# Minibinder mutants against a Pontibacter DUF4625 protein

The target is a DUF4625 domain-containing protein from Pontibacter.

Target sequence: MKKLNWLFLLLFSFAFISCEDDDDVDLDTTAPVVQIMSPTANATFAPGDQIQLRAEVTDNIGLEMIRVLVTDASGTERVVDDEDVRDFLNDNREADLDFMINLDQNAQPGAYQITVEATDEQGNTGERTVNVNVAM

Starting binder: SPVEIFTARVYEEPYNPNIKDVYFHFYTPDGQTYSLRMRVPASREVTEEYVRRQIRRYAERMGYELVALEFIGEEEDYRLYRVYLRRLQ

Predicted structure:
Amino acid sequence: MKKLNWLFLLLFSFAFISCEDDDDVDLDTTAPVVQIMSPTANATFAPGDQIQLRAEVTDNIGLEMIRVLVTDASGTERVVDDEDVRDFLNDNREADLDFMINLDQNAQPGAYQITVEATDEQGNTGERTVNVNVAM
Amino acid sequence: SPVEIFTARVYEEPYNPNIKDVYFHFYTPDGQTYSLRMRVPASREVTEEYVRRQIRRYAERMGYELVALEFIGEEEDYRLYRVYLRRLQ
Repeated sequence: MKKLNWLFLLLFSFAFISCEDDDDVDLDTTAPVVQIMSPTANATFAPGDQIQLRAEVTDNIGLEMIRVLVTDASGTERVVDDEDVRDFLNDNREADLDFMINLDQNAQPGAYQITVEATDEQGNTGERTVNVNVAM
Repeated sequence: SPVEIFTARVYEEPYNPNIKDVYFHFYTPDGQTYSLRMRVPASREVTEEYVRRQIRRYAERMGYELVALEFIGEEEDYRLYRVYLRRLQ
């Protein structure tokens, strides 16, 4: 007797999923919090300048990754490579960033964005973006 | 403390059959933007209560009280809110 069909399997799957997935809302997880202290919004820099990035990143469950991105006036993104980003060592729930971002000597003038993005151990993401100006 | 006013856009994107992403994009007049991506079960209903709860919790982590959340309208692919915040200090 072929009573096992996809409909029975689907019914078990629905019941099993419904019972297991309803509690994750009650765990009160939140995305990482990113705060940028420097640079200030709409600060002006010149090509070849250094921009001091000062930022704090926290999460209540654990940070998995932090990225710093610079988006230039043409919309091109680059990932900033720094030890502070690679190495938030013994406390994986908090990171303090304090380093210099170098603008190319030939940096295109215009509006730039600096983004700090953090991902926690549950895959939630929080990010903060600040606009700056590059002018000569 | 004075009330600060943000705009928020909230939308969903499928990730796979079991998981979806819920995005919150906050816009302020001072030139900074804030974005959240919450990865949740695809069956999660994104109700007004869920949205309020997520915004309140995030705001409190940033040192703000959520004073009010006003639904402004729905565009083709996002819901639009006005977010009223007061600094807790």

Every structure and change in binding below is a computed prediction, not a measurement.

## 1. R37Y

Introduced into the starting binder, our first template, R37Y gives a predicted affinity that is severely compromised. Arg37, on binder strand 3, pairs backbone to backbone with target Thr125, packs against it, and makes further hydrogen bonds to Thr125 and the Gly123 backbone. The mutant cannot be placed reliably on the target. A rigid ring probably cannot reproduce arginine's flexible reach and hydrogen bonding.

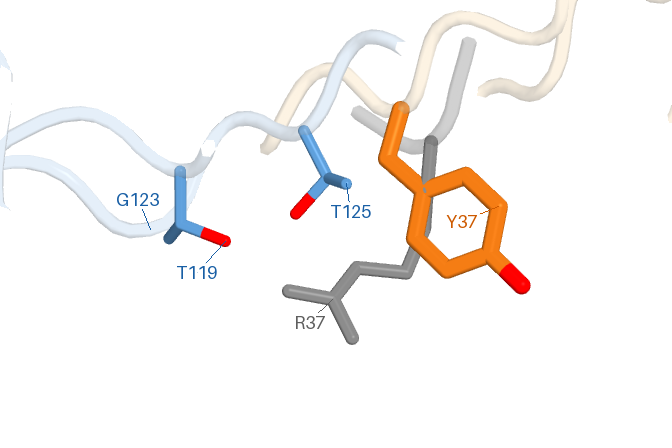
R37Y near target Thr119, Gly123 and Thr125, with the old side chain gray, the new one orange and target residues blue. Dashes in these pictures mark polar contacts in a single prediction; the discussion ignores those that don't recur across predictions.

## 2. R37N

Binding-wise, the R37N mutant is predicted to be impaired. Asparagine can still donate hydrogen bonds, but it may be too short to serve target Gly123 and Thr125 as arginine does. This remains an inference, since the modelled complex is too uncertain to show new contacts.

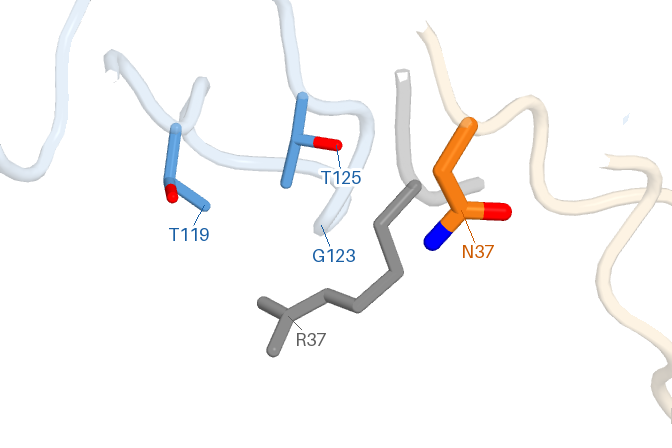
R37N beside target Thr119, Gly123 and Thr125.

## 3. R61W

If R61W goes ahead, the template is expected to remain the better binder. From binder helix 1, Arg61 hydrogen-bonds to target Thr30 and Thr58, including the latter's backbone, and rests against Val33. No dependable binding mode emerges with tryptophan, whose single ring donor is unlikely to sustain that network.

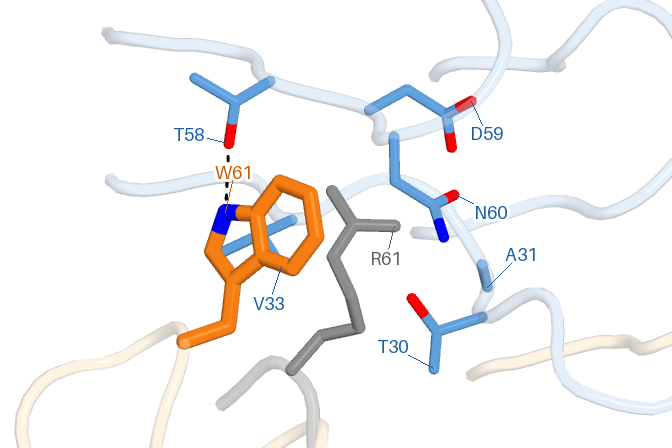
R61W among target residues including Thr30, Val33 and Thr58.

## 4. R37H

Mutant R37H, modelled against the target, shows a large loss in affinity. Its placement is unresolved, so there is no telling which contacts with target Gly123 and Thr125 survive. Histidine, like tyrosine and asparagine, is polar but lacks arginine's long chain and guanidinium group, suggesting that polarity alone is insufficient here.

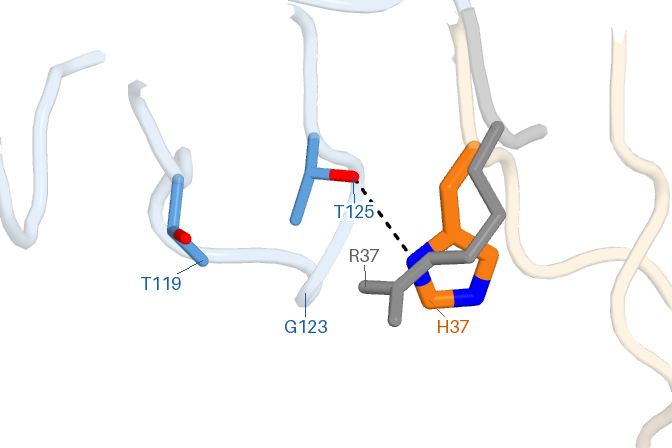
R37H with target Thr119, Gly123 and Thr125.

## 5. T33S

Under T33S, the computed affinity hardly moves. Both threonine and serine at this strand 3 position pair with target Thr129 through the backbone, which plausibly makes the methyl group dispensable. Binder Gly31 gains backbone pairing with target Asn131, and binder Tyr58 gains contact with target Ala31, without evident benefit. The template keeps Thr33.

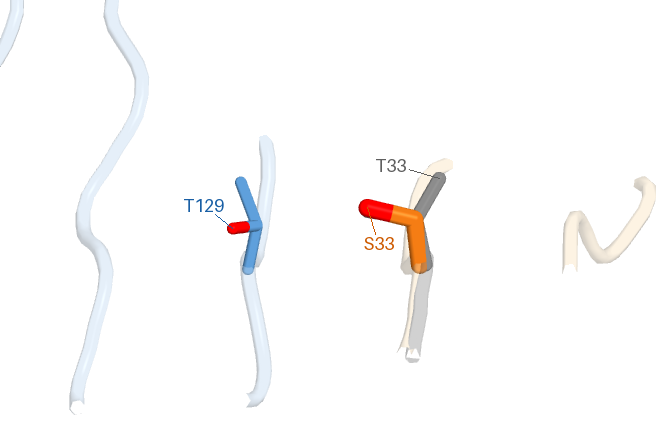
T33S next to target Thr129.

## 6. S35Y

Placed in strand 3, S35Y gives a much weaker predicted affinity. Binder Ser35 pairs with the backbone of target Glu127 and packs against that residue, whereas the mutant finds no convincing position on the target. A bulky aromatic ring may be hard to accommodate along the paired strands.

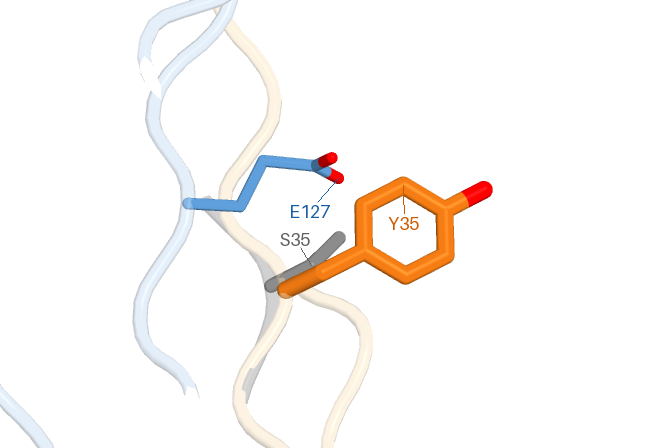
S35Y next to target Glu127.

## 7. M38T

In terms of binding, the M38T mutant is predicted to be badly impaired. Met38, on binder strand 3, lies against target Ala31 and Asn124. Threonine is shorter, branched and more polar, so it probably cannot fill the same space, although the mutant's structure is too doubtful to confirm this.

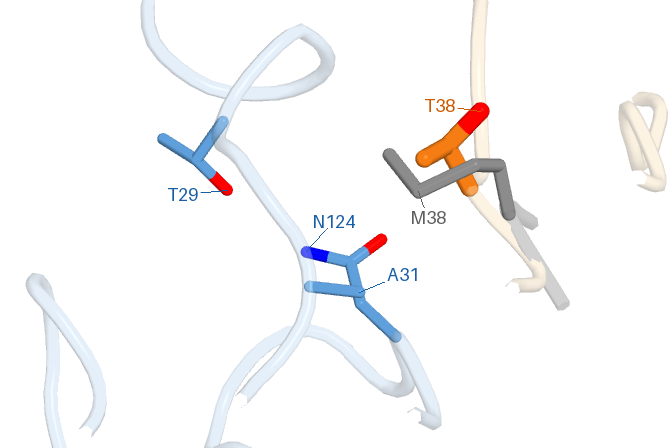
M38T near target Thr29, Ala31 and Asn124.

## 8. Y58F

If Y58F is made, the mutant is expected to roughly match the template. Tyr58, on binder helix 1, touches target Val33, while phenylalanine holds no consistent contact with the target. Neither the hydroxyl nor this particular contact seems to contribute much. Tyr58 stays in the template.

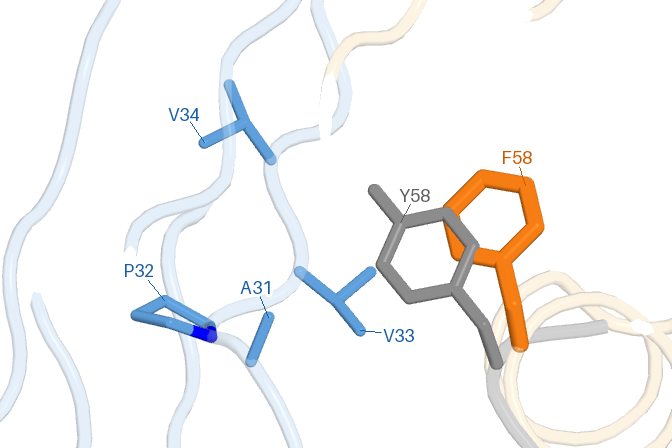
Y58F alongside target Ala31, Pro32, Val33 and Val34.

## 9. R37P and M38K

The double mutant R37P and M38K, assessed against the target, shows a steep loss in predicted affinity. It gives up the arginine that bonds to target Gly123 and Thr125 and the methionine that meets target Ala31 and Asn124, and no trustworthy complex results. Proline lacks the backbone NH used in strand pairing, and lysine brings charge to a packing site. Either or both could be responsible.

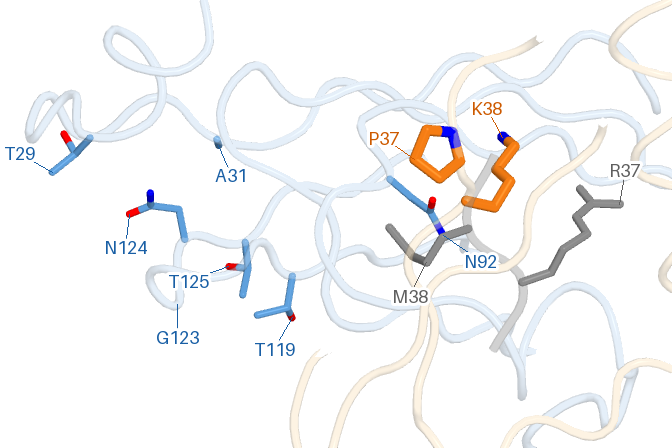
R37P and M38K with target residues including Ala31, Gly123, Asn124 and Thr125.

## 10. R37L and M62L

Under R37L and M62L, the predicted affinity moves downward. A leucine side chain cannot hydrogen-bond to target Gly123 or Thr125, and on helix 1 it reshapes the surface that binder Met62 presents to target Val33. The new contacts cannot be read with confidence. Earlier mutants make the loss of Arg37 a likely cause, but the effect of M62L is not isolated.

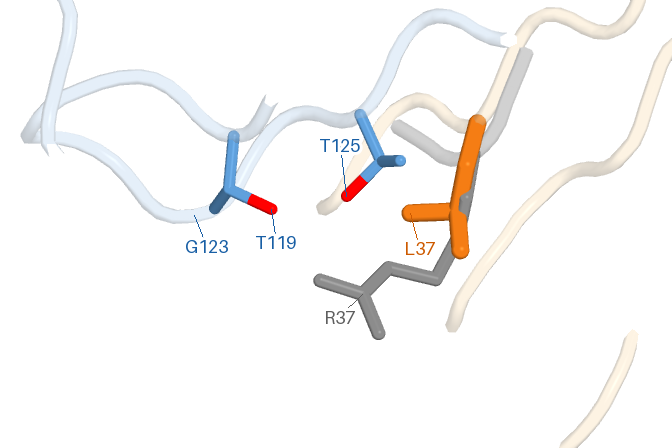
R37L near target Thr119, Gly123 and Thr125.

## 11. D30A

Introduced into a binder loop, D30A leaves the computed affinity essentially conserved. Binder Asp30 only grazes target Ala41 and Asn42, and alanine makes no lasting contact. The carboxylate appears to matter little in this template, which is still the starting design.

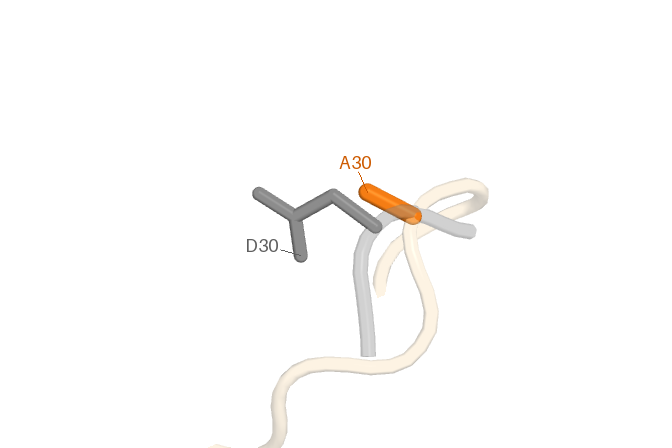
D30A, with no target residue close enough to be drawn.

## 12. T28D and S35K

Binding-wise, the mutant carrying T28D and S35K is predicted to be improved, and it becomes the template. Binder Lys35 keeps serine's backbone pairing and packing with target Glu127. Position 28, on binder strand 2, has no stable target contact before or after. Elsewhere, binder Arg39 gains packing against target Gly123, while binder Gly31 and Gln32 lose hydrogen bonds to target Asn131 and Arg128, respectively, and binder Met38 leaves target Asn124.

Unlike tyrosine, lysine is flexible and positively charged, which may suit Glu127, although no salt bridge appears. The two mutations arrive together, so neither can take the credit alone.

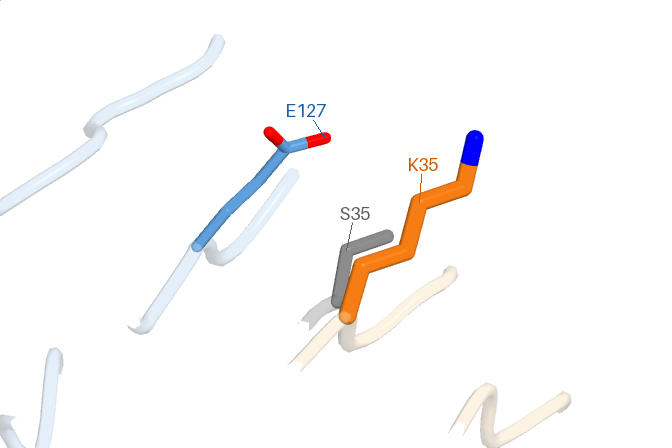
S35K next to target Glu127.

## 13. Q54K

If Q54K is added, the new template is expected to stay the stronger binder. Gln54, on binder helix 1, brushes target Asp28, Thr29 and Thr30, and lysine brushes only the first two. Binder Met38 loses its packing against target Ala31 as binder Leu36 gains it, and binder Met62 reaches target Gln35. This rearrangement may be costly, but the faint contacts at position 54 do not explain the decline.

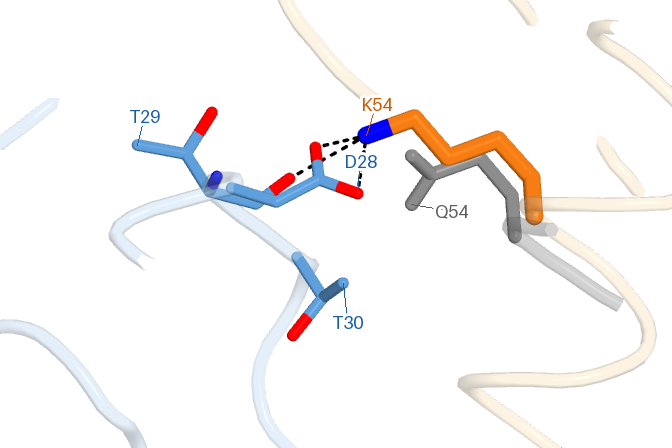
Q54K near target Asp28, Thr29 and Thr30.

## 14. I19K and R39N

The I19K and R39N mutant, modelled against the target, loses affinity. Position 19, on binder strand 2, makes no persistent target contact with either side chain. On strand 3, Asn39 retains the backbone hydrogen bond to target Asn124 but lacks arginine's packing against Gly123.

Binder Gln32 regains its hydrogen bond to target Arg128, and binder Leu36 and Met38 gain contact with target Ala31 and Asn124, respectively. These gains do not compensate. The cost could lie in the shorter residue at 39 or in how a charge at 19 affects the binder's fold, and neither mutation is kept.

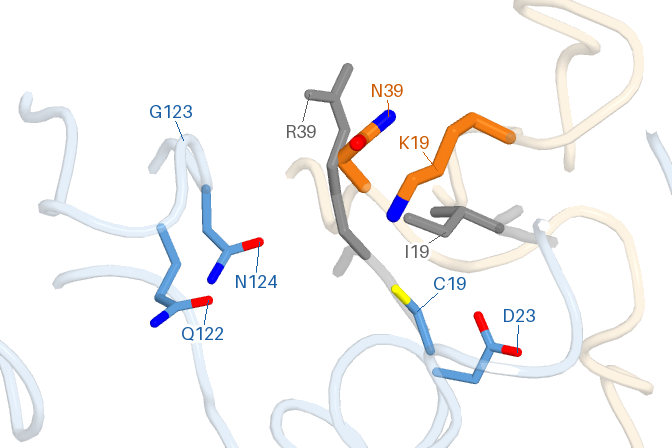
I19K and R39N with target residues including Gln122, Gly123 and Asn124.

## 15. R57E

Under R57E, the computed affinity moves upward, and the mutation joins the template. Arginine and glutamate at this helix 1 position both lie against target Thr30, and the only added contact is between binder Leu36 and target Ala31. Glutamate may let the binder settle better against this target loop. It gains no charged partner, however, so the contacts leave the benefit of reversing the charge unexplained.

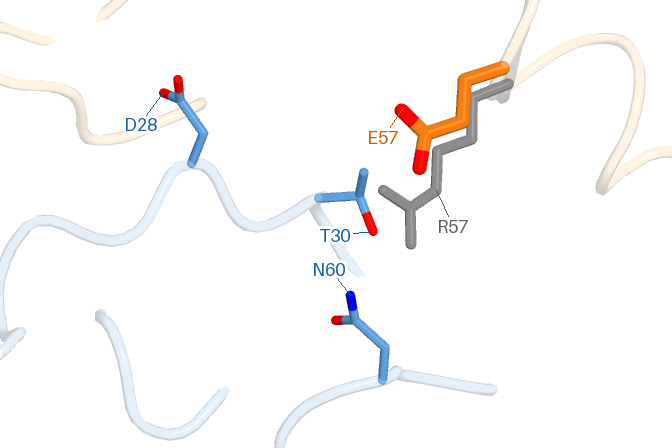
R57E near target Asp28, Thr30 and Asn60.

## 16. T33N

Introduced into this template, T33N gives a predicted affinity that is compromised. Backbone pairing with target Thr129 persists, while binder Arg39 loses its packing against target Gly123 and binder Pro41 picks up target Val25. Asparagine generally suits a strand less well than threonine or serine, so a subtle distortion of strand 3 is plausible. Thr33 is retained.

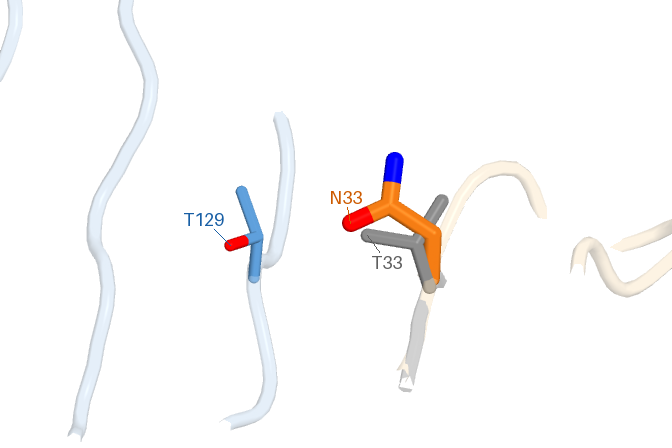
T33N next to target Thr129, with the old binder laid onto the new pose.

## 17. Y34S

As a binder, the Y34S mutant is predicted to be greatly improved, and it becomes the template. Tyr34, on binder strand 3, both hydrogen-bonds to and packs against target Arg128, whereas serine keeps only a hydrogen bond. The binder shifts on the target: its Asp28 forms a salt bridge with target Arg128, its Asp30 meets target Ala41, and its Met62 gains packing against target Val33. Binder Arg37 and Arg39 give up packing against target Thr125 and Gly123, respectively.

Removing the ring probably makes room for a better fit around Arg128, allowing the aspartate introduced in mutant 12 to engage it.

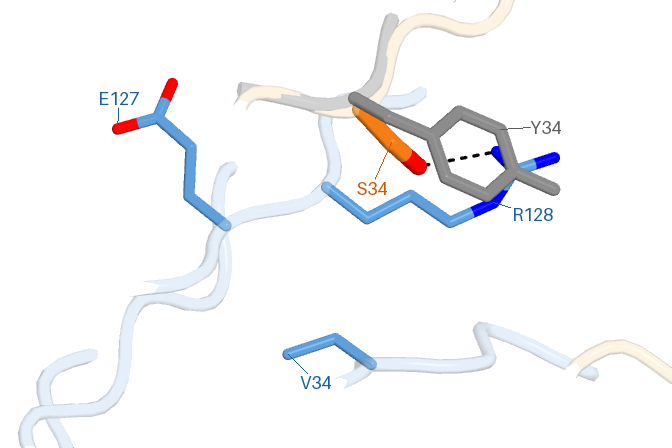
Y34S with target Val34, Glu127 and Arg128.

## The best design

Mutant 17 is the best overall. It carries T28D, Y34S, S35K and R57E, has a confidently modelled interface, and is predicted to bind far better than the starting design.

Final binder: SPVEIFTARVYEEPYNPNIKDVYFHFYDPDGQTSKLRMRVPASREVTEEYVRRQIREYAERMGYELVALEFIGEEEDYRLYRVYLRRLQ

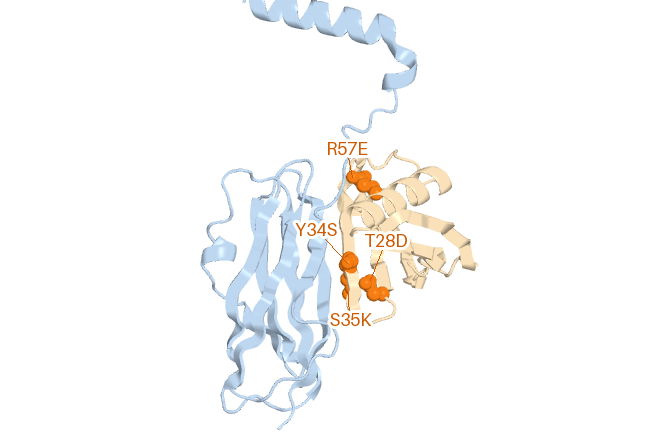
The whole final complex, with the target pale blue, the binder pale orange and side chains that differ from the start as orange spheres.

## What this target wants from a binder

The predictions favor a binder strand that pairs with the target's own, with binder positions 33, 35 and 37 bonding through the backbone to target Thr129, Glu127 and Thr125. Side chains still matter along this strand. Position 37 favors arginine, which also reaches target Gly123, and every replacement tried fares worse. Position 33 accepts threonine or serine. Lysine at 35 is favored in combination with Asp28, and Arg39 is worth keeping, though its replacement is tested only in a pair.

Around target Arg128, the preferred arrangement is a small hydrogen-bonding residue at binder position 34, supported by binder Gln32 and the acidic Asp28. Binder Leu36 and Met38 supply nonpolar packing at target Ala31. On helix 1, the predictions favor Glu57 against target Thr30 and Arg61 bonding to target Thr58, while binder Tyr58 and Met62 help cover target Val33. The hydroxyl of Tyr58 appears optional.

The predictions argue against bulky tyrosines at binder positions 34 and 35, asparagine at 33, threonine at 38, lysine at 54, tryptophan at 61, and giving up Arg37.